# Substitutions in a nanobody designed against a Lysobacter FCP1 homology domain

The target is an FCP1 homology domain-containing protein from Lysobacter, and the sequence used here may represent a single domain of it. The site consists mostly of loops, with helical residues alongside, and presents several aspartates, an accessible leucine and arginine side chains.

Target sequence: MRIAFDIDGTLTPLGRGQFRSSSLPLPMRLVFREPLREGAVALMRELQADGHEVWIYTSSLRSKRYLYLWLLCAGIRLGGVVNATAHANALRGRPVGPSKYPPAFGIDLLVDDCAGVEAEGDRHGFRVVTVDPGDRYWASKVKAACRK

The binder is a nanobody (VHH) of 125 residues.

Starting sequence: EVQLVESGGGVVQPGGSLRLSCAASGFTLSDSYMYWYRQAAGIERELIAYIKLFGYTSYVDSVKGRFTISRDNSENTMYLQMNSLRAEDTGLYYCARDPYPGPGGYSYYEENRHWGQGTLVTVSS

Modelled complex:
């Protein structure tokens, strides 16, 4: 499957103590200052070892180059990236669309922290697994969704 | 130039409701991630809820189902509807704003955010 992860509130905390996370070691941390949620790299490696592609789908303006390099420094080679620009371009000419639309990019499963995105998935015919920032078992929840 | 002004705090009995307002100036509210924090006496501020660029929200477990964020883009104002209030909800409530996500990544450091001065909520019998 092609599995895409949201960033803010899913892989990176939006407030201190939201979930445990780790920064990259120096000197990489001078360029890539954002930490990654505990268990995220291990989960992504497990998914790739099982033959899945790992993607990023963010509504932010982080550049594709930044995201590819940031995750590569963390030990993950991404299969693809959708940022706010790529999303807007793919949905150009549509009168109303969801905040994310995984089918336009061949994404089979979206991992997101907001239940409203899962509700959009139900309405627009795409799969979302909601992982609350406080969920210590979020990686197991994602793996279970991948077995379906 | 950027300002956030909270209002709507007050004294309420357990089980009661309050609606907090966060009036924003110097930026367009819908172009920012917006946050609600609370601070009880002797404790550091805690993030309790947020609203992302496209209006999707998330809440910590202790307020989920009782608190609702909304925003009115025509008034450039964010709201926090607080229902079923409990004594542990007592504290100073702040709104905060990220300046914007840049192409080189977000700064999630709370010290880089814009903060209001807070509005006091007291839940007592």

All structures and binding changes described here are computed, not measured, and reflect how a structure prediction model rates each variant's interface. Residues are numbered sequentially along each chain, without an antibody numbering scheme. Each round applies its substitutions to the best design so far, called the reference, and is compared with it.

## Round 1: G102S

With G102S in place, the binder is predicted to bind the target about as well as the starting design. Binder Gly102, in CDR3, only grazes target Arg62, and the serine that replaces it forms no stable contact. The added hydroxyl apparently has no partner to reach. The starting design remains the reference.

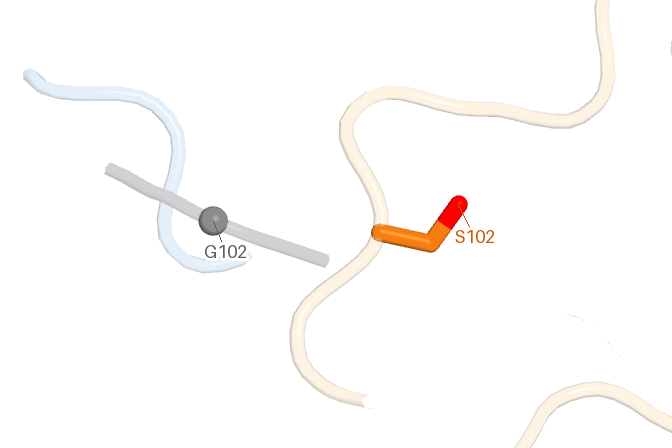
Close-up of G102S with the old binder laid onto the new pose, the old residue in gray and the new one in orange; target residues, blue in close-ups, are too distant to be drawn here. Throughout, dashed lines are the polar contacts of just the one model drawn; the text follows the consensus of the predictions, so the two can differ.

## Round 2: Y33G+G105S

Once Y33G+G105S is introduced, binding is expected to decrease relative to the reference. Binder Tyr33, in CDR1, hydrogen bonds to target Asp8 and rests against both Asp8 and Leu14, whereas binder Gly105, in CDR3, merely skirts target Glu34, Arg62 and Tyr66. The variant cannot be placed reliably on the target, so its contacts are unknown. Loss of the tyrosine ring and hydroxyl is a plausible cause, but the serine may also restrict CDR3. Neither substitution is kept.

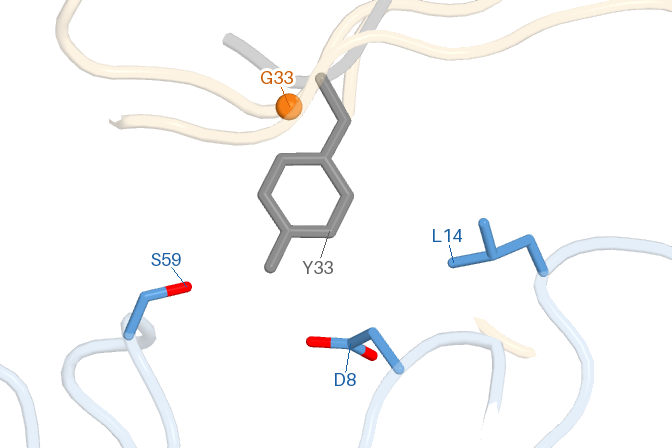
Close-up of Y33G with target Asp8, Leu14 and Ser59.

## Round 3: Y50V+F54H

With Y50V+F54H in place, the binder is predicted to underperform the reference. Both positions lie in CDR2, where Tyr50 lies against target Leu14 and hydrogen bonds to target Asp113, and Phe54 contacts target Ser99. Valine lacks the reach and hydroxyl of tyrosine, and histidine is smaller and more polar than phenylalanine. The variant's binding mode is too uncertain to show which change matters, and the pair is set aside.

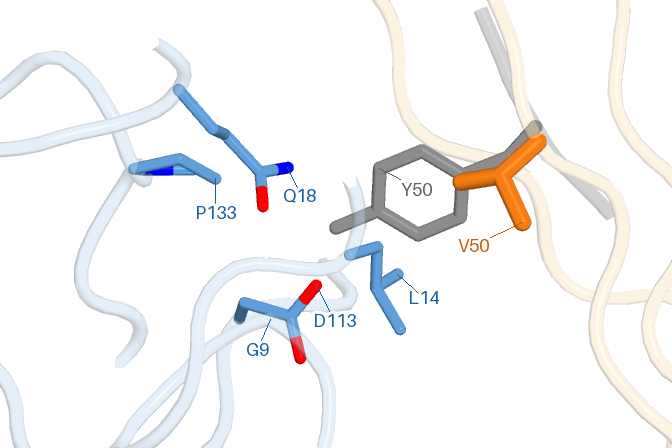
Close-up of Y50V with target Gly9, Leu14, Gln18, Asp113 and Pro133.

## Round 4: P101F+E110W

The predicted affinity of P101F+E110W shows a decline from the reference. In the binder's CDR3, Pro101 sits against target Ser60. Binder Glu110 lies along target Gly15 and Arg16, forming a salt bridge with the arginine and a hydrogen bond to its backbone. Tryptophan cannot supply that negative charge, and phenylalanine adds bulk while removing the backbone constraint of proline. Either could be responsible, and the model gives no dependable arrangement of the complex to inspect. The reference is unchanged.

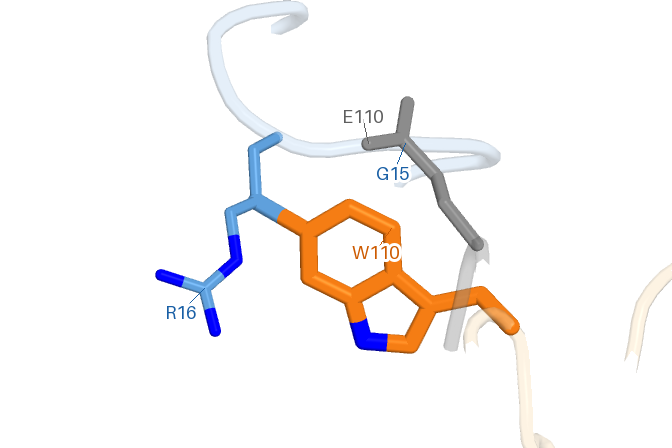
Close-up of E110W with target Gly15 and Arg16.

## Round 5: Y56N

Judged against the reference, Y56N confers improved predicted binding. Binder Tyr56, in CDR2, extends across target Cys114 and the helical residues Gly116, Val117 and Glu120, hydrogen bonding to the last. The shorter Asn56 keeps the Cys114 contact and hydrogen bonds to target Ser99 instead.

Nearby, binder Lys52 gains packing against target Asp8 and binder Phe54 reaches target Ala84 and His87, while binder Tyr106 loses its contact with target Arg62. A compact polar residue may let the rest of CDR2 settle more closely into the site, even though it covers less surface itself. Y56N is carried forward.

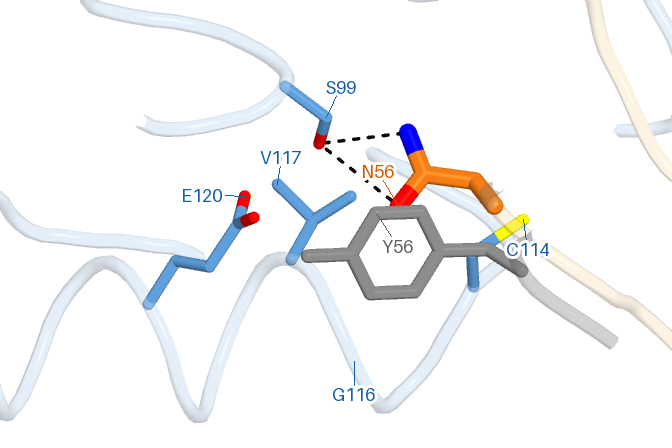
Close-up of Y56N with target Ser99, Cys114, Gly116, Val117 and Glu120.

## Round 6: S32Y

The computed consequence of S32Y is strengthened binding. Neither serine nor tyrosine at this CDR1 position holds a consistent contact with the target, so local contacts do not explain the gain. The variant shows a salt bridge between binder Glu110 and target Arg16 that the reference lacks, although the starting design also has it. An indirect effect on loop conformation is possible. S32Y joins Y56N in the reference.

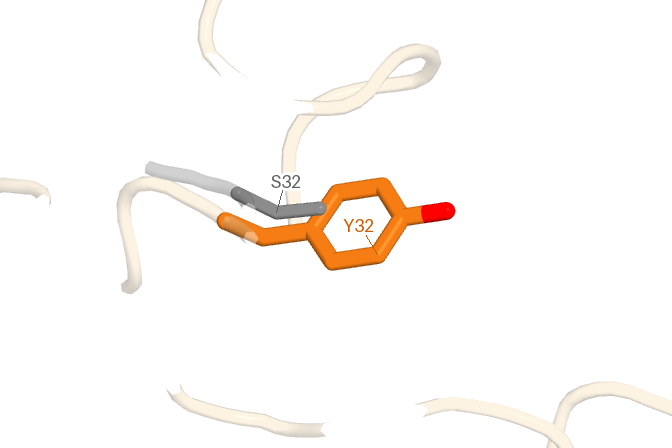
Close-up of S32Y, with no target residue near enough to be drawn.

## Round 7: S58G+G104Y

With S58G+G104Y in place, the modelled binder plausibly binds about as well as the reference. Binder Ser58, in CDR2, lies at the edge of contact with target Asp113, Cys114 and Pro133, and glycine retains only a faint contact with Cys114. In CDR3, Gly104 brushes target Arg62, while Tyr104 finds no lasting partner despite its size. Binder Tyr33 gains packing and a backbone hydrogen bond at target Ser60, and binder Tyr50 loses a hydrogen bond to target Gln18. These shifts may offset each other, and the pair is not retained.

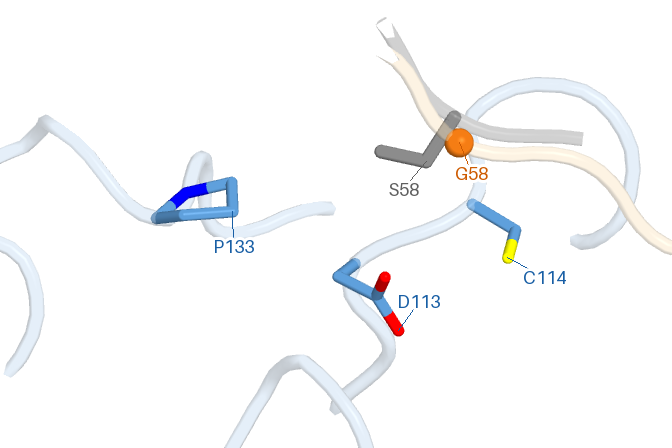
Close-up of S58G with target Asp113, Cys114 and Pro133.

## Round 8: Y35E+G102Y

Once Y35E+G102Y is introduced, binding is expected to fall far below that of the reference. Binder Tyr35, in CDR1, packs against target Leu14, which Glu35 scarcely reaches. In this reference, binder Gly102 forms a main-chain hydrogen bond with the backbone of target Leu61, whereas Tyr102 has only a glancing contact with target Arg62. Binder Tyr109 gains contact with target Arg33, and binder Glu110 loses its packing against target Gly15.

A carboxylate is a poor partner for leucine, and a bulky residue at position 102 may shift the CDR3 backbone. The two effects cannot be separated here, and both substitutions are dropped.

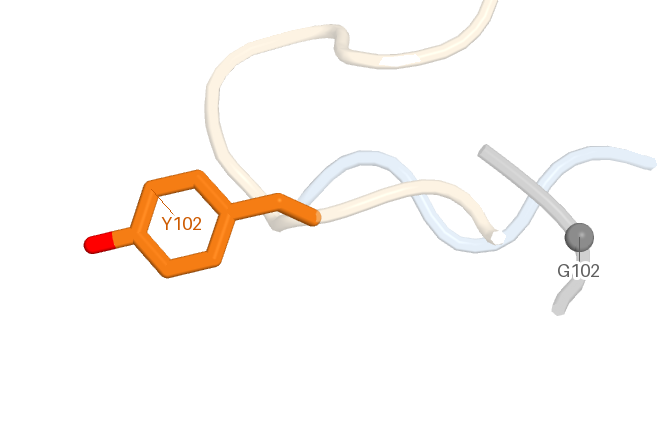
Close-up of G102Y with the old binder laid onto the new pose and no target residue near enough to be drawn.

## Round 9: Y50F+F54Y

With Y50F+F54Y in place, the binder is predicted to underperform the reference. The pair removes a hydroxyl from one CDR2 ring and adds one to another. Binder Phe50 still meets target Leu14 but cannot form the hydrogen bonds that tyrosine makes to target Gln18 and Asp113. Binder Tyr54 keeps the contacts with target Ser59 and Ser99 and loses those with Ala84 and His87. The salt bridge from binder Glu110 to target Arg16 also disappears. Both positions give up interactions, so either may contribute, and the reference stands.

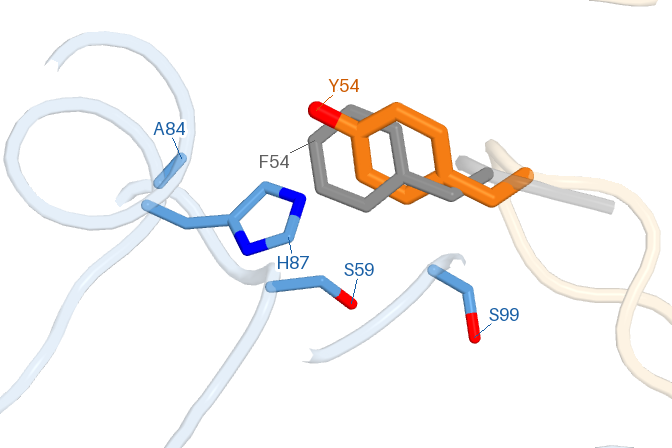
Close-up of F54Y with target Ser59, Ala84, His87 and Ser99.

## Round 10: Y109W

The predicted affinity of Y109W shows no appreciable departure from the reference. Binder Tyr109, in CDR3, makes only marginal contact with target Arg33, and Trp109 has no persistent contact, while neighboring Tyr108 picks up packing against Arg33. Position 109 appears peripheral in this design, leaving a larger ring little to add. The substitution is not kept.

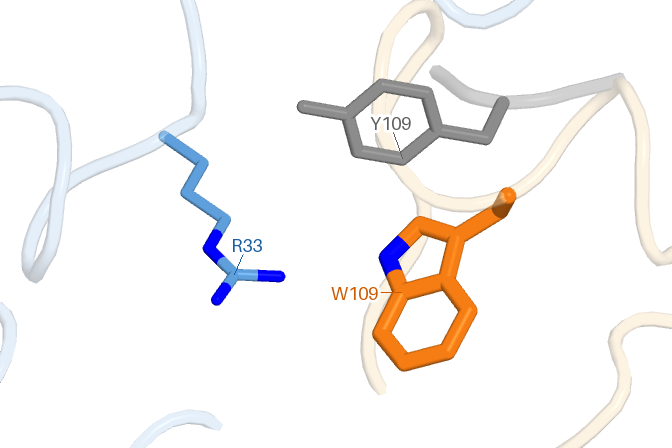
Close-up of Y109W with target Arg33.

## Round 11: S58N+Y108P

Judged against the reference, S58N+Y108P confers improved binding in the model. Where binder Ser58 hardly reaches the target, Asn58 hydrogen bonds to both the side chain and the backbone of target Asp113. In CDR3, Tyr108 contacts target Pro13 and Pro35, and Pro108 keeps only the latter. Binder Tyr50 loses its hydrogen bond to target Gln18.

The longer amide plausibly spans a gap that serine cannot, and proline may stiffen CDR3, but neither substitution is tested alone. Both are carried forward with S32Y and Y56N.

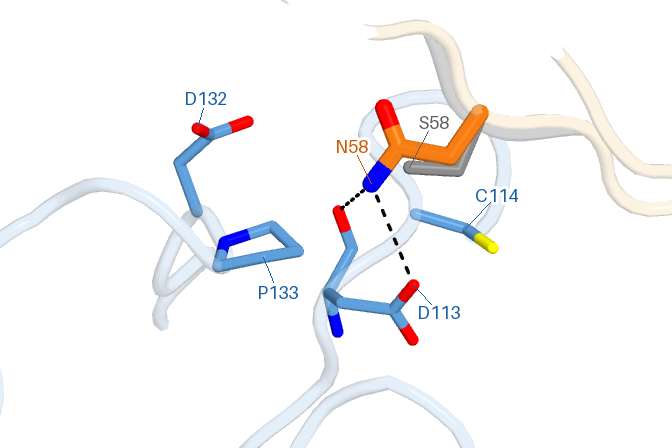
Close-up of S58N with target Asp113, Cys114, Asp132 and Pro133.

## Round 12: Y50F

The computed consequence of Y50F is greatly weakened binding. Binder Phe50 preserves the ring contact with target Leu14 but loses the hydrogen bond to target Asp113, with no other change in contacts. Because the residues differ only by a hydroxyl, this variant isolates that group's importance. A likely reason is that a carboxylate enclosed in an interface needs hydrogen bond donors to replace the water it gives up. Tyr50 stays in the reference.

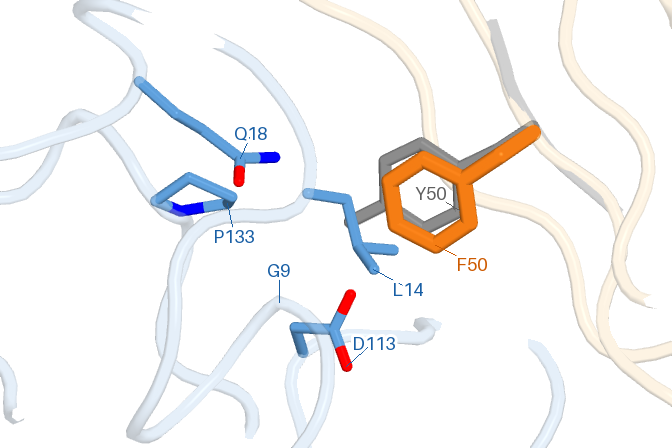
Close-up of Y50F with target Gly9, Leu14, Gln18, Asp113 and Pro133.

## Round 13: N56H

With N56H in place, the binder is predicted to bind less well than the reference. Binder Asn56 hydrogen bonds to target Ser99 and lies against Cys114 and Val117. His56 keeps these interactions, adds packing with target Gly116 and Glu120, and hydrogen bonds to Glu120. Binder Asn58 also gains a hydrogen bond to target Asp132.

However, binder Tyr33 loses its hydrogen bond to target Ser59, and binder Lys52 and Phe54 lose packing against target Asp8 and Ala84, respectively. As with tyrosine, a ring at position 56 seems to engage the helix at the expense of its neighbors' fit. Asn56 is retained.

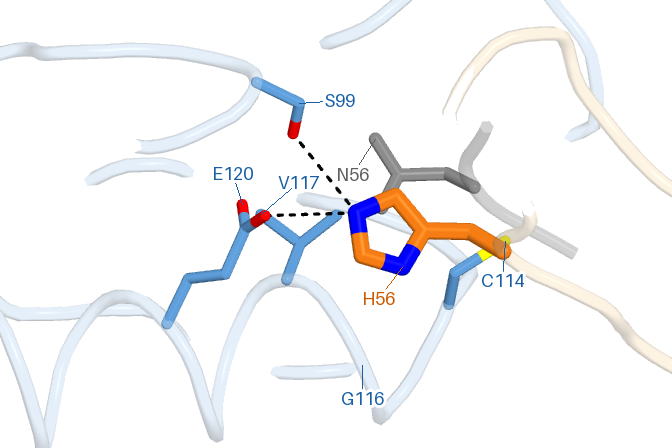
Close-up of N56H with target Ser99, Cys114, Gly116, Val117 and Glu120.

## Round 14: N58H

Once N58H is introduced, binding is expected to decrease relative to the reference. Binder His58 gives up the hydrogen bonds to target Asp113, instead bonding to target Asp132 and resting against Pro133. Elsewhere, binder Tyr33 trades its hydrogen bond to target Ser59 for packing, binder Tyr50 regains its bond to target Gln18, and binder Glu110 loses packing against target Arg16. The amide's fit to Asp113 appears more valuable than these replacements, and Asn58 is kept.

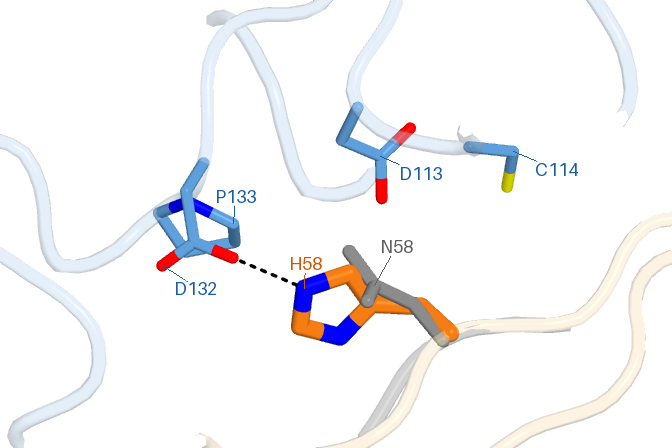
Close-up of N58H with target Asp113, Cys114, Asp132 and Pro133.

## Round 15: F54I

With F54I in place, the binder is predicted to underperform the reference by a wide margin. Binder Phe54 spans target Ser59, Ala84, His87 and Ser99, whereas Ile54 contacts only Ser99. Hydrophobicity alone therefore seems insufficient at this CDR2 position. The decline could reflect the lost packing or a poor fit of the β-branched side chain within the loop. The substitution is discarded.

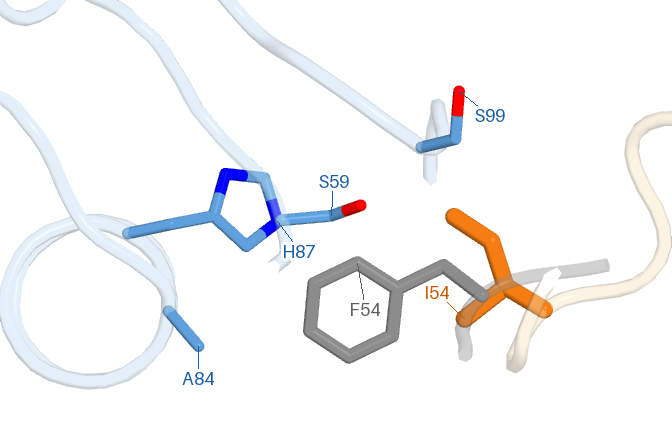
Close-up of F54I with target Ser59, Ala84, His87 and Ser99.

## Round 16: F54S

The predicted affinity of F54S is about level with the reference. Binder Ser54 only skims target Ser59 and Ser99 and no longer reaches Ala84 or His87. Framework Leu47 of the binder gains contact with target Gln18, and binder Tyr33 loses its hydrogen bond to target Ser59.

Since serine gives up the ring's packing at little apparent cost, lost packing alone cannot explain the isoleucine result. A small polar residue may be accommodated where a branched hydrophobic one is not, although the contacts do not establish this. The reference keeps Phe54.

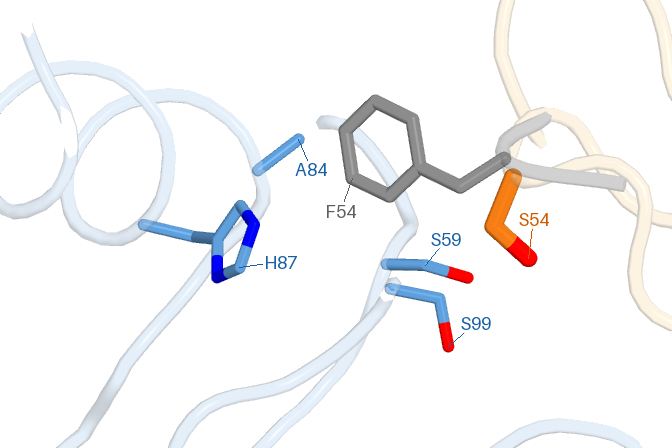
Close-up of F54S with target Ser59, Ala84, His87 and Ser99.

## Round 17: Y50L+P103T

Judged against the reference, Y50L+P103T confers sharply diminished predicted binding. Binder Leu50 still contacts target Leu14 but offers no hydrogen bond to target Asp113. In CDR3, Pro103 lightly touches target Asp8, Ser60, Leu61 and Arg62, while Thr103 has no stable contact. Binder Tyr33 and Tyr35 both lose their packing against Leu14, and Tyr33 loses its bond to target Ser59, although binder Asn56 gains packing with target Ser99. The decline is consistent with the effect of removing the Tyr50 hydroxyl alone, but replacing the proline may also contribute. Neither substitution is kept.

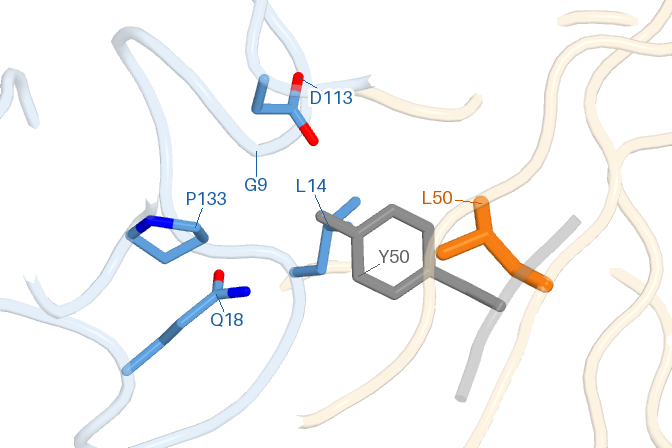
Close-up of Y50L with target Gly9, Leu14, Gln18, Asp113 and Pro133.

## The design carrying S32Y+Y56N+S58N+Y108P

The best design of the series is the reference established in round 11. Its predicted binding is far better than that of the starting design, and its interface is modelled with confidence.

Final sequence: EVQLVESGGGVVQPGGSLRLSCAASGFTLSDYYMYWYRQAAGIERELIAYIKLFGNTNYVDSVKGRFTISRDNSENTMYLQMNSLRAEDTGLYYCARDPYPGPGGYSPYEENRHWGQGTLVTVSS

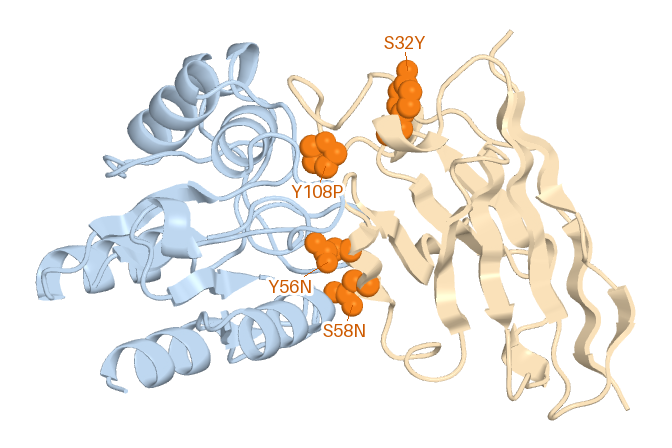
The whole final complex, with the target in pale blue, the binder in pale orange and the side chains that differ from the start as orange spheres.

## What this target wants from a binder

The predictions favor a CDR2 that supplies hydrogen bond donors and positive charge to the target's aspartates. Binder Tyr50 has the clearest support, with its ring against target Leu14 and its hydroxyl on target Asp113. Binder Asn58 engages the same aspartate and is preferred to histidine. Binder Lys52, which is never varied, forms salt bridges with target Asp6 and Asp113. At binder position 56, a compact asparagine directed at target Ser99 is favored over tyrosine or histidine, while position 54 accepts phenylalanine or serine.

Around this center, the favored design surrounds target Leu14 with binder Tyr33, Tyr35, Leu47 and Tyr50, and pairs target Arg16 with binder Glu44 and Glu110. Support for the tyrosines at 33 and 35 and the acid at 110 comes only from modelled contacts and paired substitutions. Binder Tyr32 is favored without a direct contact, and Pro108 is supported only together with Asn58.

The predictions disfavor removing the hydroxyl at binder position 50, placing isoleucine at 54, or replacing the amides at 56 and 58 with histidine. Added bulk at the loosely engaged CDR3 positions 102, 104 and 109 brings no predicted benefit in the variants examined. Overall, they favor well-placed polar groups over larger side chains that simply cover more of the target.